Tuning a minibinder against an SH3b domain-containing protein

The target was an SH3b domain-containing protein from Rhodospirillaceae, possibly a single domain of it. Its binding site comprised a beta strand open to backbone pairing, together with neighboring strands and loops.

Target sequence: MPPVARLIRCFFPRGATLVALLLLAQAAVAAESSGLPLPRFVSLRSDEVNLRTGPGVRYPVDWIYTRRDLPVEVIAEFETWRKIRDWQGTEGWVHQSMLAARRMVVVVGSQRRLRAEPDDKALSLALIDPNVTGRLLGCPRSKSYCRVEIENIQGWLKRDEFWGVYQTEYIE

Starting minibinder, 73 residues: MVEKKPVLTVPKDEAEEVKKLKDFDWSSIRVSPDNNLGGGDEGPDTVIFELPPKDYEAIKEKLKKKVEELKKK

Backbone model:
């Protein structure tokens, strides 16, 4: 008689059920209506963007953004609506048409040196105040710096001097 | 508030009644219809109170309480 019945006993239904339930829960949480990753950085496409308490025009507006090209993080999706978070910790829902895939950064904390090279001793091209935005150009793997463009000046900021990239994100 | 402005969305009927109150500095609060940015349809039957950047949380909470009182008749 083959030991096939003992191999069937190695599949404990309770263990498989728990793993399957956890995998289904994980998949449901990770489900995306756009097919794009969550979370992800995007930017505001308009200089007037309603930030609503829920995914729909029926939900009240709590904030109105007044500047185009601010970096925001998409943290959830529902139909044509996107839940976003900004660098000040404000969260809410916007329509997908208010967002662009263009990567932007915003200087945080204190006044920062925009450097000519990705090096602490490099020449400063400009001093950049907090809340100033710029375009993200690249984040090389071997550097703790990203290359940015602020008011038509290209230079380097340290990764902890701005908001708009993930700490381990590389952009070649 | 250079990058964003705080607002309170209020149903049209309650907004008309709360604007009669003298408890608020209405010269500092802009009132406009809820426009449907990013949509094709007209927005809900609500108005937007654009709050001053100073003390906006206190003003917002006081307005919310008055609106809720008006809803209860």
């Amino acid at each position: 008689m083959p030991p096939v019945a003992r191999l069937i006993r190695c599949f404990f239904p309770r263990g498989a059920t728990l793993v399957a339930l956890l995998l289904l829960a994980q998949a449901a949480v990770a489900a995306e209506s756009s097919g794009l990753p969550l979370p992800r950085f995007v930017s505001l496409r308009s200089d007037e963007v309603n930030l609503r308490t829920g995914p729909g025009v029926r939900y009240p507006v709590d904030w109105i953004y007044t500047r185009r090209d601010l970096p925001v993080e998409v943290i959830a999706e529902f139909e044509t609506w996107r839940k976003i978070r900004d660098w000040q910790g404000t969260e809410g829902w916007v329509h997908q048409s208010m967002l662009a895939a263009r990567r932007m950064v915003v200087v945080v904390g204190s006044q920062r040196r925009l450097r000519a090279e990705p090096d602490d001793k490099a020449l400063s091209l400009a001093l950049i105040d907090p809340n100033v935005t710029g375009r993200l150009l690249g984040c090389p793997r071997s550097k703790s710096y990203c290359r940015v463009e602020i008011e038509n000046i290209q230079g380097w900021l340290k990764r902890d001097e701005f908001w708009g990239v993930y700490q381990t994100e590389y952009i070649e | 508030m250079v990058e964003k402005k705080p607002v309170l969305t209020v149903p049209k009927d309650e907004a008309e009644e709360v604007k009669k109150l003298k408890d608020f500095d209405w010269s500092s609060i802009r009132v406009s219809p809820d426009n449907n940015l990013g949509g094709g349809d007209e927005g809900p039957d609500t108005v937007i109170f654009e709050l001053p950047p100073k003390d906006y949380e206190a003003i917002k909470e006081k307005l919310k309480k008055k609106v809720e009182e008006l809803k209860k008749k």

The binder's first strand ran along the target from Pro60 to Thr66, while a binder loop reached toward target Glu48 and Arg52. All structures and binding effects described here were computed, not measured. Each round made changes to the template, the best design so far.

Round 1 made the change E3D. Binder Glu3, just before the first strand, formed backbone hydrogen bonds with target Thr66, a salt bridge with Arg67 and contacts with Leu70 and Trp87. Once E3D was introduced, the binder was predicted to be neither tighter nor weaker, and the template stood. Aspartate kept all these interactions, suggesting that a shorter acid could serve equally well.

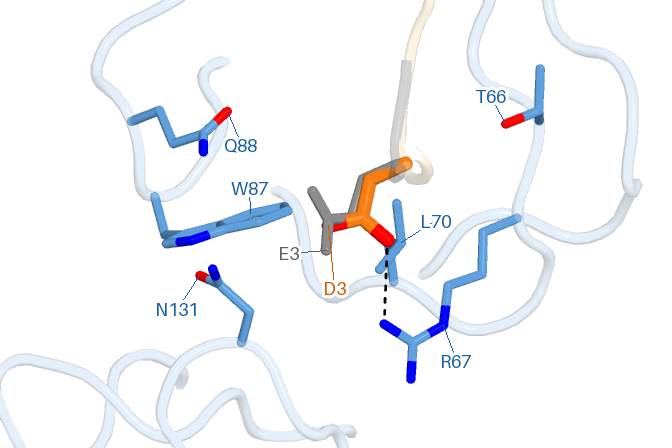
E3D with target Thr66, Arg67, Leu70 and Trp87, with the old side chain gray, the new one orange and target residues blue. The close-ups each come from a single predicted structure, whose polar contacts are dashed; only those that persist from model to model count as bonds in the text.

Round 2 combined L37T and I48E. Binder Leu37, in the loop, rested against target Glu48, and binder Ile48, in the third strand, against target Ile64. The variant showed far poorer predicted binding and was discarded. Both new residues only grazed the target. Replacing hydrophobic side chains with polar ones probably cost useful packing, though neither change was tested alone.

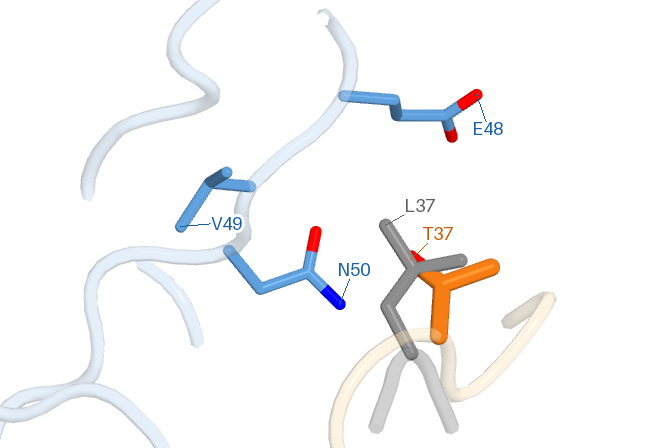
L37T with target Glu48, Val49 and Asn50.

Round 3 placed K4E, V7Y and T9R in the first strand. Binder Lys4 formed a salt bridge with target Asp86 and hydrogen bonds with Gln88 and Thr90, while binder Val7 and Thr9 bonded to the backbone of target Asp62 and Val61, respectively. The model suggested that these changes severely hindered recognition, and they were dropped. No reliable bound arrangement emerged. Repulsion between the new glutamate and target Asp86, or crowding by the larger side chains, may have been responsible.

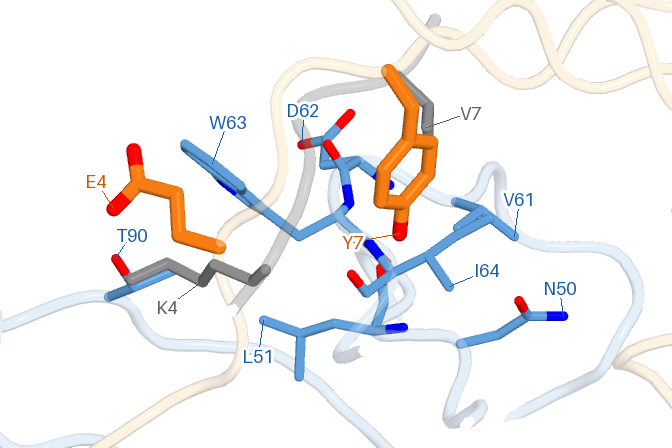
K4E and V7Y superimposed on the template's pose, with target Val61 to Ile64 and Thr90.

Round 4 tried P6G, G38I and Y56N. Binder Pro6 and Tyr56, the latter in the second helix, both lay against target Trp63; binder Gly38 brushed target His95 and Met98. Computationally, the variant bound much less favorably than the template, which was retained. It could not be placed with confidence, perhaps because the tryptophan had lost two nonpolar partners at once.

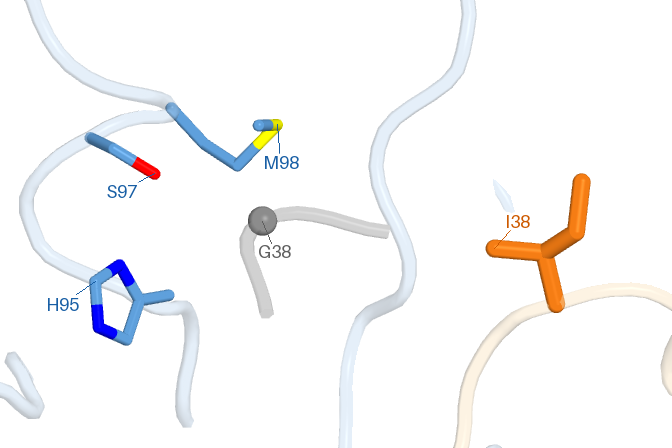
G38I superimposed on the template's pose, with target His95, Ser97 and Met98.

Round 5 introduced G43D at a binder loop position with no lasting target contact. With this change, the binder was expected to be about as tight as before, so the template stayed. The aspartate also found no steady partner, consistent with the neutral result, although binder Ile48 gained a contact with target Val61.

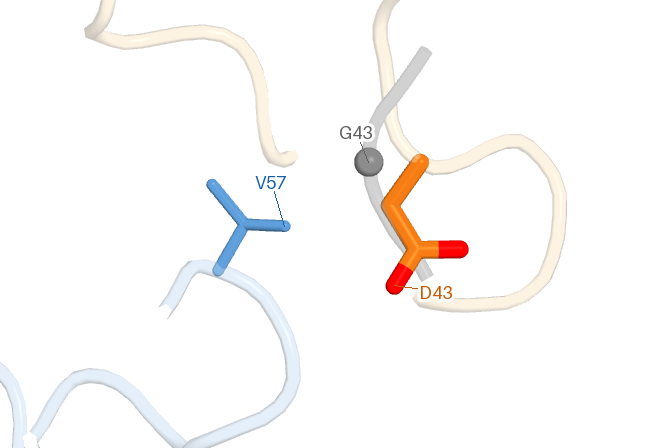
G43D with target Val57.

Round 6 tested P6A, replacing the first-strand proline that lay against target Trp63. The variant showed poorer modelled binding and was set aside. Alanine still touched the tryptophan, but presumably offered less surface and less backbone restraint than the proline ring.

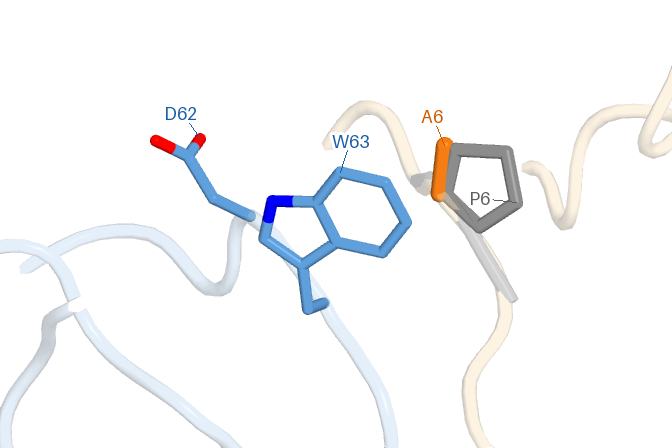
P6A with target Asp62 and Trp63.

Round 7 paired D41G with G43D, at two binder loop positions lacking steady target contacts. The model suggested that the pair enhanced recognition, and this variant became the template. Neither new residue engaged the target, and the contact gained between binder Ile48 and target Val61 had also appeared in round 5, so the contacts did not explain the gain. Since G43D alone had been neutral, D41G probably mattered, by itself or with its partner.

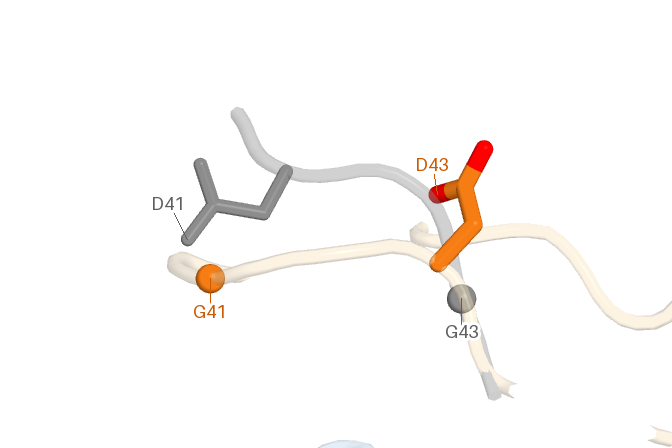
D41G and G43D, with the earlier binder superimposed on the variant's pose.

Round 8 brought together E3M, D34S and G40N. Binder Glu3 met target Thr66, Leu70 and Trp87; in the loop, binder Asp34 formed a salt bridge with target Arg52, and binder Gly40 skimmed target Val57 and His95. Computationally, the variant bound less favorably than the template and was not kept. Methionine added packing against target Arg67 and Asn131, and asparagine against target His95, but serine had no stable partner. The lost salt bridge may have outweighed the added packing.

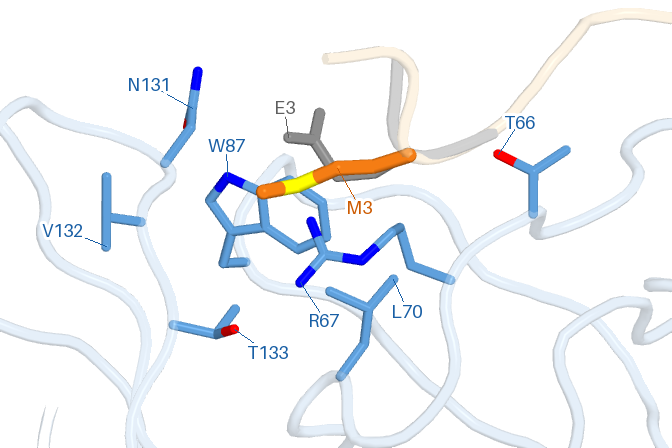
E3M with target Thr66, Arg67, Leu70, Trp87 and Asn131.

Round 9 examined K5A. Binder Lys5 paired its backbone with target Ile64 and lay across Ile64 and Thr66. Once K5A was introduced, the binder became far weaker in the prediction, and the change was rejected. No dependable pose was found. Because alanine can make the same backbone bond, the long lysine side chain probably supported the strand pairing through its packing or charge.

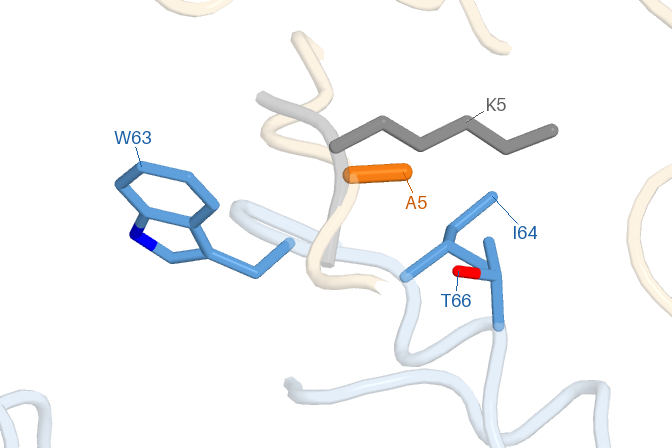
K5A superimposed on the template's pose, with target Trp63, Ile64 and Thr66.

Round 10 combined M1F, K5M and V7M. Binder Met1 had no regular partner, whereas binder Lys5 covered target Ile64 and Thr66, and binder Val7 touched target Val61, Asp62 and Ile64. The variant showed far poorer computed binding and was discarded. Phenylalanine reached target Arg67 and binder Met7 reached target Trp63, but binder Met5 kept only its backbone bond, and binder Ile48 left target Ile64. Reduced packing around that target isoleucine was a plausible cause.

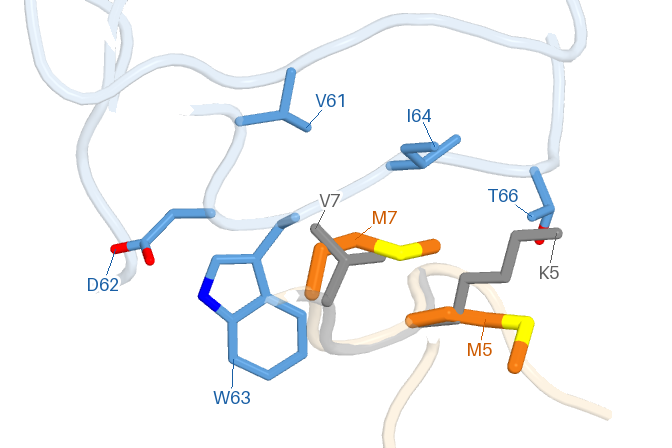
V7M and K5M with target Val61 to Ile64 and Thr66.

Round 11 made T9P, G39E and Y56A. Binder Thr9 bonded to the backbone of target Val61, binder Gly39 grazed target Trp81 and His95, and binder Tyr56 leaned on target Trp63. The model suggested that the changes greatly hindered recognition, so the template stood. Glutamate gained packing and a salt bridge with target Arg52, but proline lost the hydrogen bond, alanine fell short of the tryptophan, and binder Ile48 lost its packing. These losses apparently exceeded the gains in the loop.

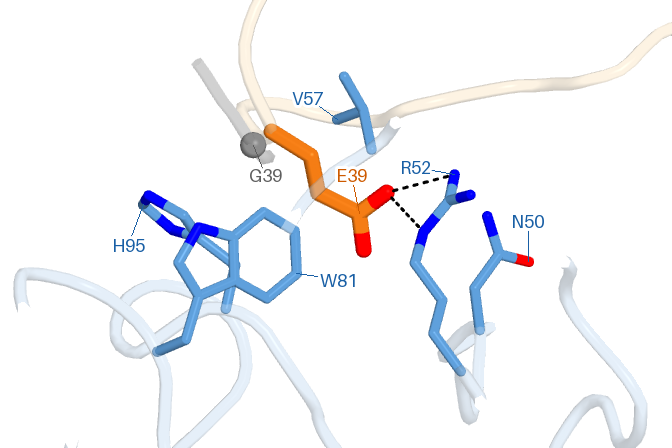
G39E with target Asn50, Arg52, Trp81 and His95.

Round 12 tested E50D, in the binder's third strand, where the glutamate had no persistent target contact. Computationally, the variant bound comparably to the template and was not adopted. Aspartate likewise stayed unengaged. Binder Gly38 gained a backbone bond with target Asn50 while binder Leu37 left target Glu48, possibly an even exchange.

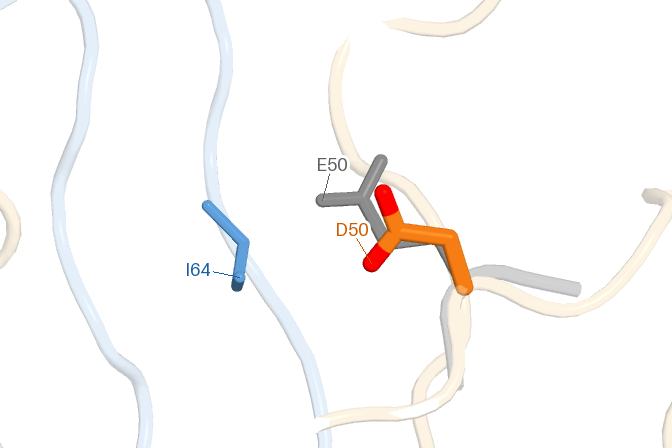
E50D with target Ile64.

Round 13 reversed a charge with E14K, at a binder loop position without a steady target partner. Once E14K was introduced, the binder was predicted to be tighter, and it became the template. Lysine made no lasting contact either. Binder Gly38 and Leu37 traded contacts just as in the neutral round 12, so this did not explain the gain. A longer-range electrostatic effect was one possibility.

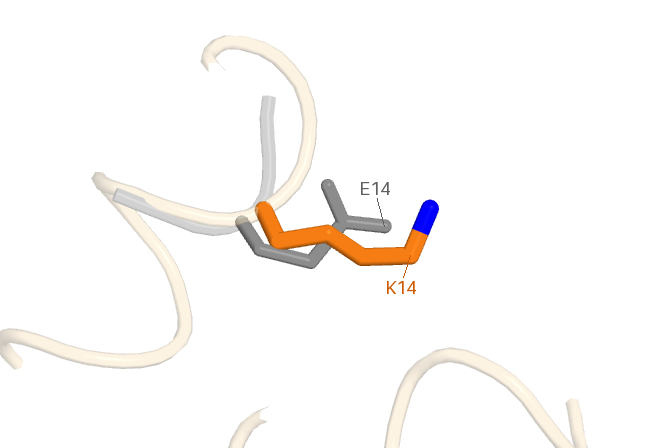
E14K, with no target residue near enough to be drawn.

Round 14 tried P6K at the binder proline resting on target Trp63. The variant showed poorer predicted binding and was dropped. Lysine still touched the tryptophan and added a salt bridge with target Asp62, while the loop's hydrogen bonds rearranged. The new charge pair seemingly could not make up for the compact, rigid ring.

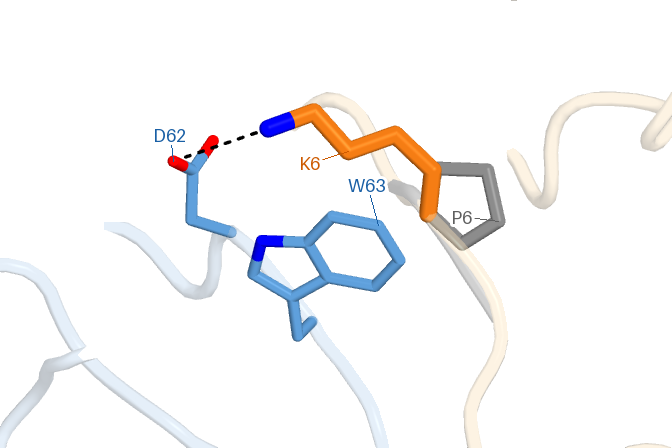
P6K with target Asp62 and Trp63.

Round 15 combined E3V, P6G and D43E. In this template, binder Glu3 formed a salt bridge with target Arg67, binder Pro6 lay on target Trp63, and binder Asp43 brushed target Val57 and Arg58. The model suggested that the changes strongly hindered recognition, and none was kept. Valine preserved the backbone bonds and packing but not the salt bridge, glycine scarcely reached the tryptophan, and binder Glu43 had no steady contact. A flexible glycine may have loosened the strand, though its effect was not isolated.

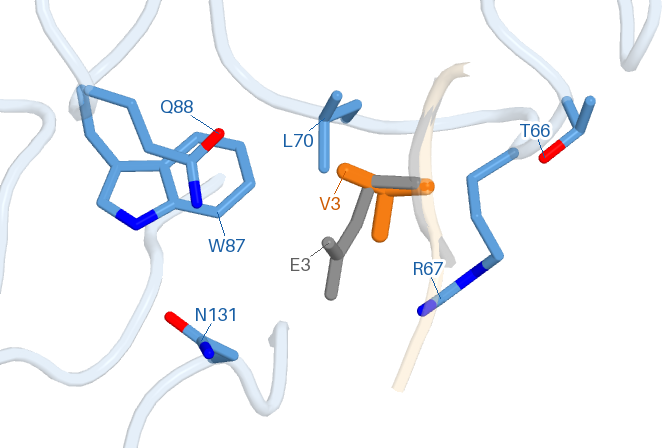
E3V with target Thr66, Arg67, Leu70 and Trp87.

Round 16 combined P6A, N35S and D55G. Binder Pro6 lay on target Trp63; of the two loop residues, binder Asn35 lightly touched target Glu48 and Asn50, and binder Asp55 had no stable partner. Computationally, the variant bound more favorably than the template and replaced it. Alanine kept the tryptophan contact, and serine gained a backbone hydrogen bond to target Asn50. Because P6A alone had been unfavorable in an earlier template, the benefit probably came from N35S, D55G or the combination.

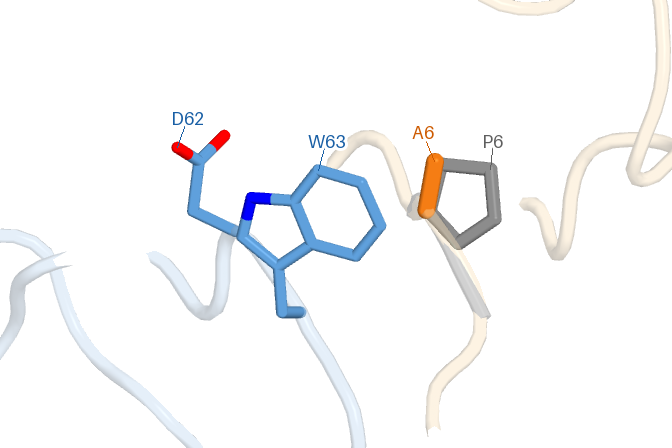
P6A with target Asp62 and Trp63.

Round 17 made K4H, G38T and I48L. Binder Lys4 bonded to target Asp86, Gln88 and Thr90, binder Gly38 to the backbone of target Asn50, and binder Ile48 touched target Val61. With these changes, the binder was predicted to be far weaker, and the template stood. Histidine lay against target Trp63 and Tyr65, as lysine had, but made none of its polar bonds. Threonine bonded to target Ser97 instead of Asn50, while leucine kept the valine contact. Loss of the lysine's network was a likely contributor.

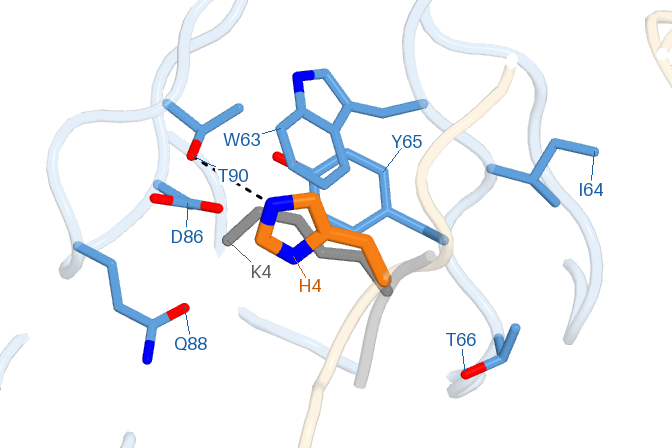
K4H with target Trp63, Tyr65, Asp86, Gln88 and Thr90.

The best design was therefore that of round 16, carrying P6A, E14K, N35S, D41G, G43D and D55G. Its interface was modelled with confidence, and its predicted binding was far better than that of the starting design.

Final sequence: MVEKKAVLTVPKDKAEEVKKLKDFDWSSIRVSPDSNLGGGGEDPDTVIFELPPKGYEAIKEKLKKKVEELKKK

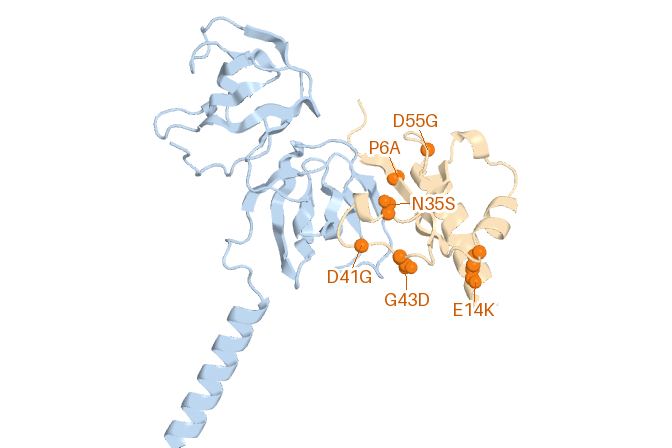
The final complex, with the target pale blue, the binder pale orange and side chains that differ from the start as orange spheres.

Against this target, the predictions favored a binder whose residues 2 to 9 followed the target backbone from Thr66 to Pro60. They favored lysine at binder position 4 to reach target Asp86, Gln88 and Thr90, and lysine at position 5 to lie over target Thr66. Either acid suited position 3. Binder Val7 and Thr9 completed the strand, and binder Ile48 and Tyr56 supplied hydrophobic support, although these four, like Lys4, were only changed in combinations. Position 6 was best served by a compact nonpolar residue against target Trp63, with proline preferred to alanine in the direct comparison. Salt bridges from binder Asp34 to target Arg52 and from binder Lys60 to target Asp62 remained in the best design, alongside backbone bonds from binder Ser35 and Gly38 to target Asn50.

The predictions disfavored variants that replaced binder Lys4 or Lys5, put glycine or lysine at position 6, made position 48 acidic or removed the aromatic ring at position 56, even when new contacts appeared elsewhere. Every predicted improvement preserved the strand pairing and replaced an acidic loop residue that had no steady target contact, a pattern worth exploring although its cause was not established.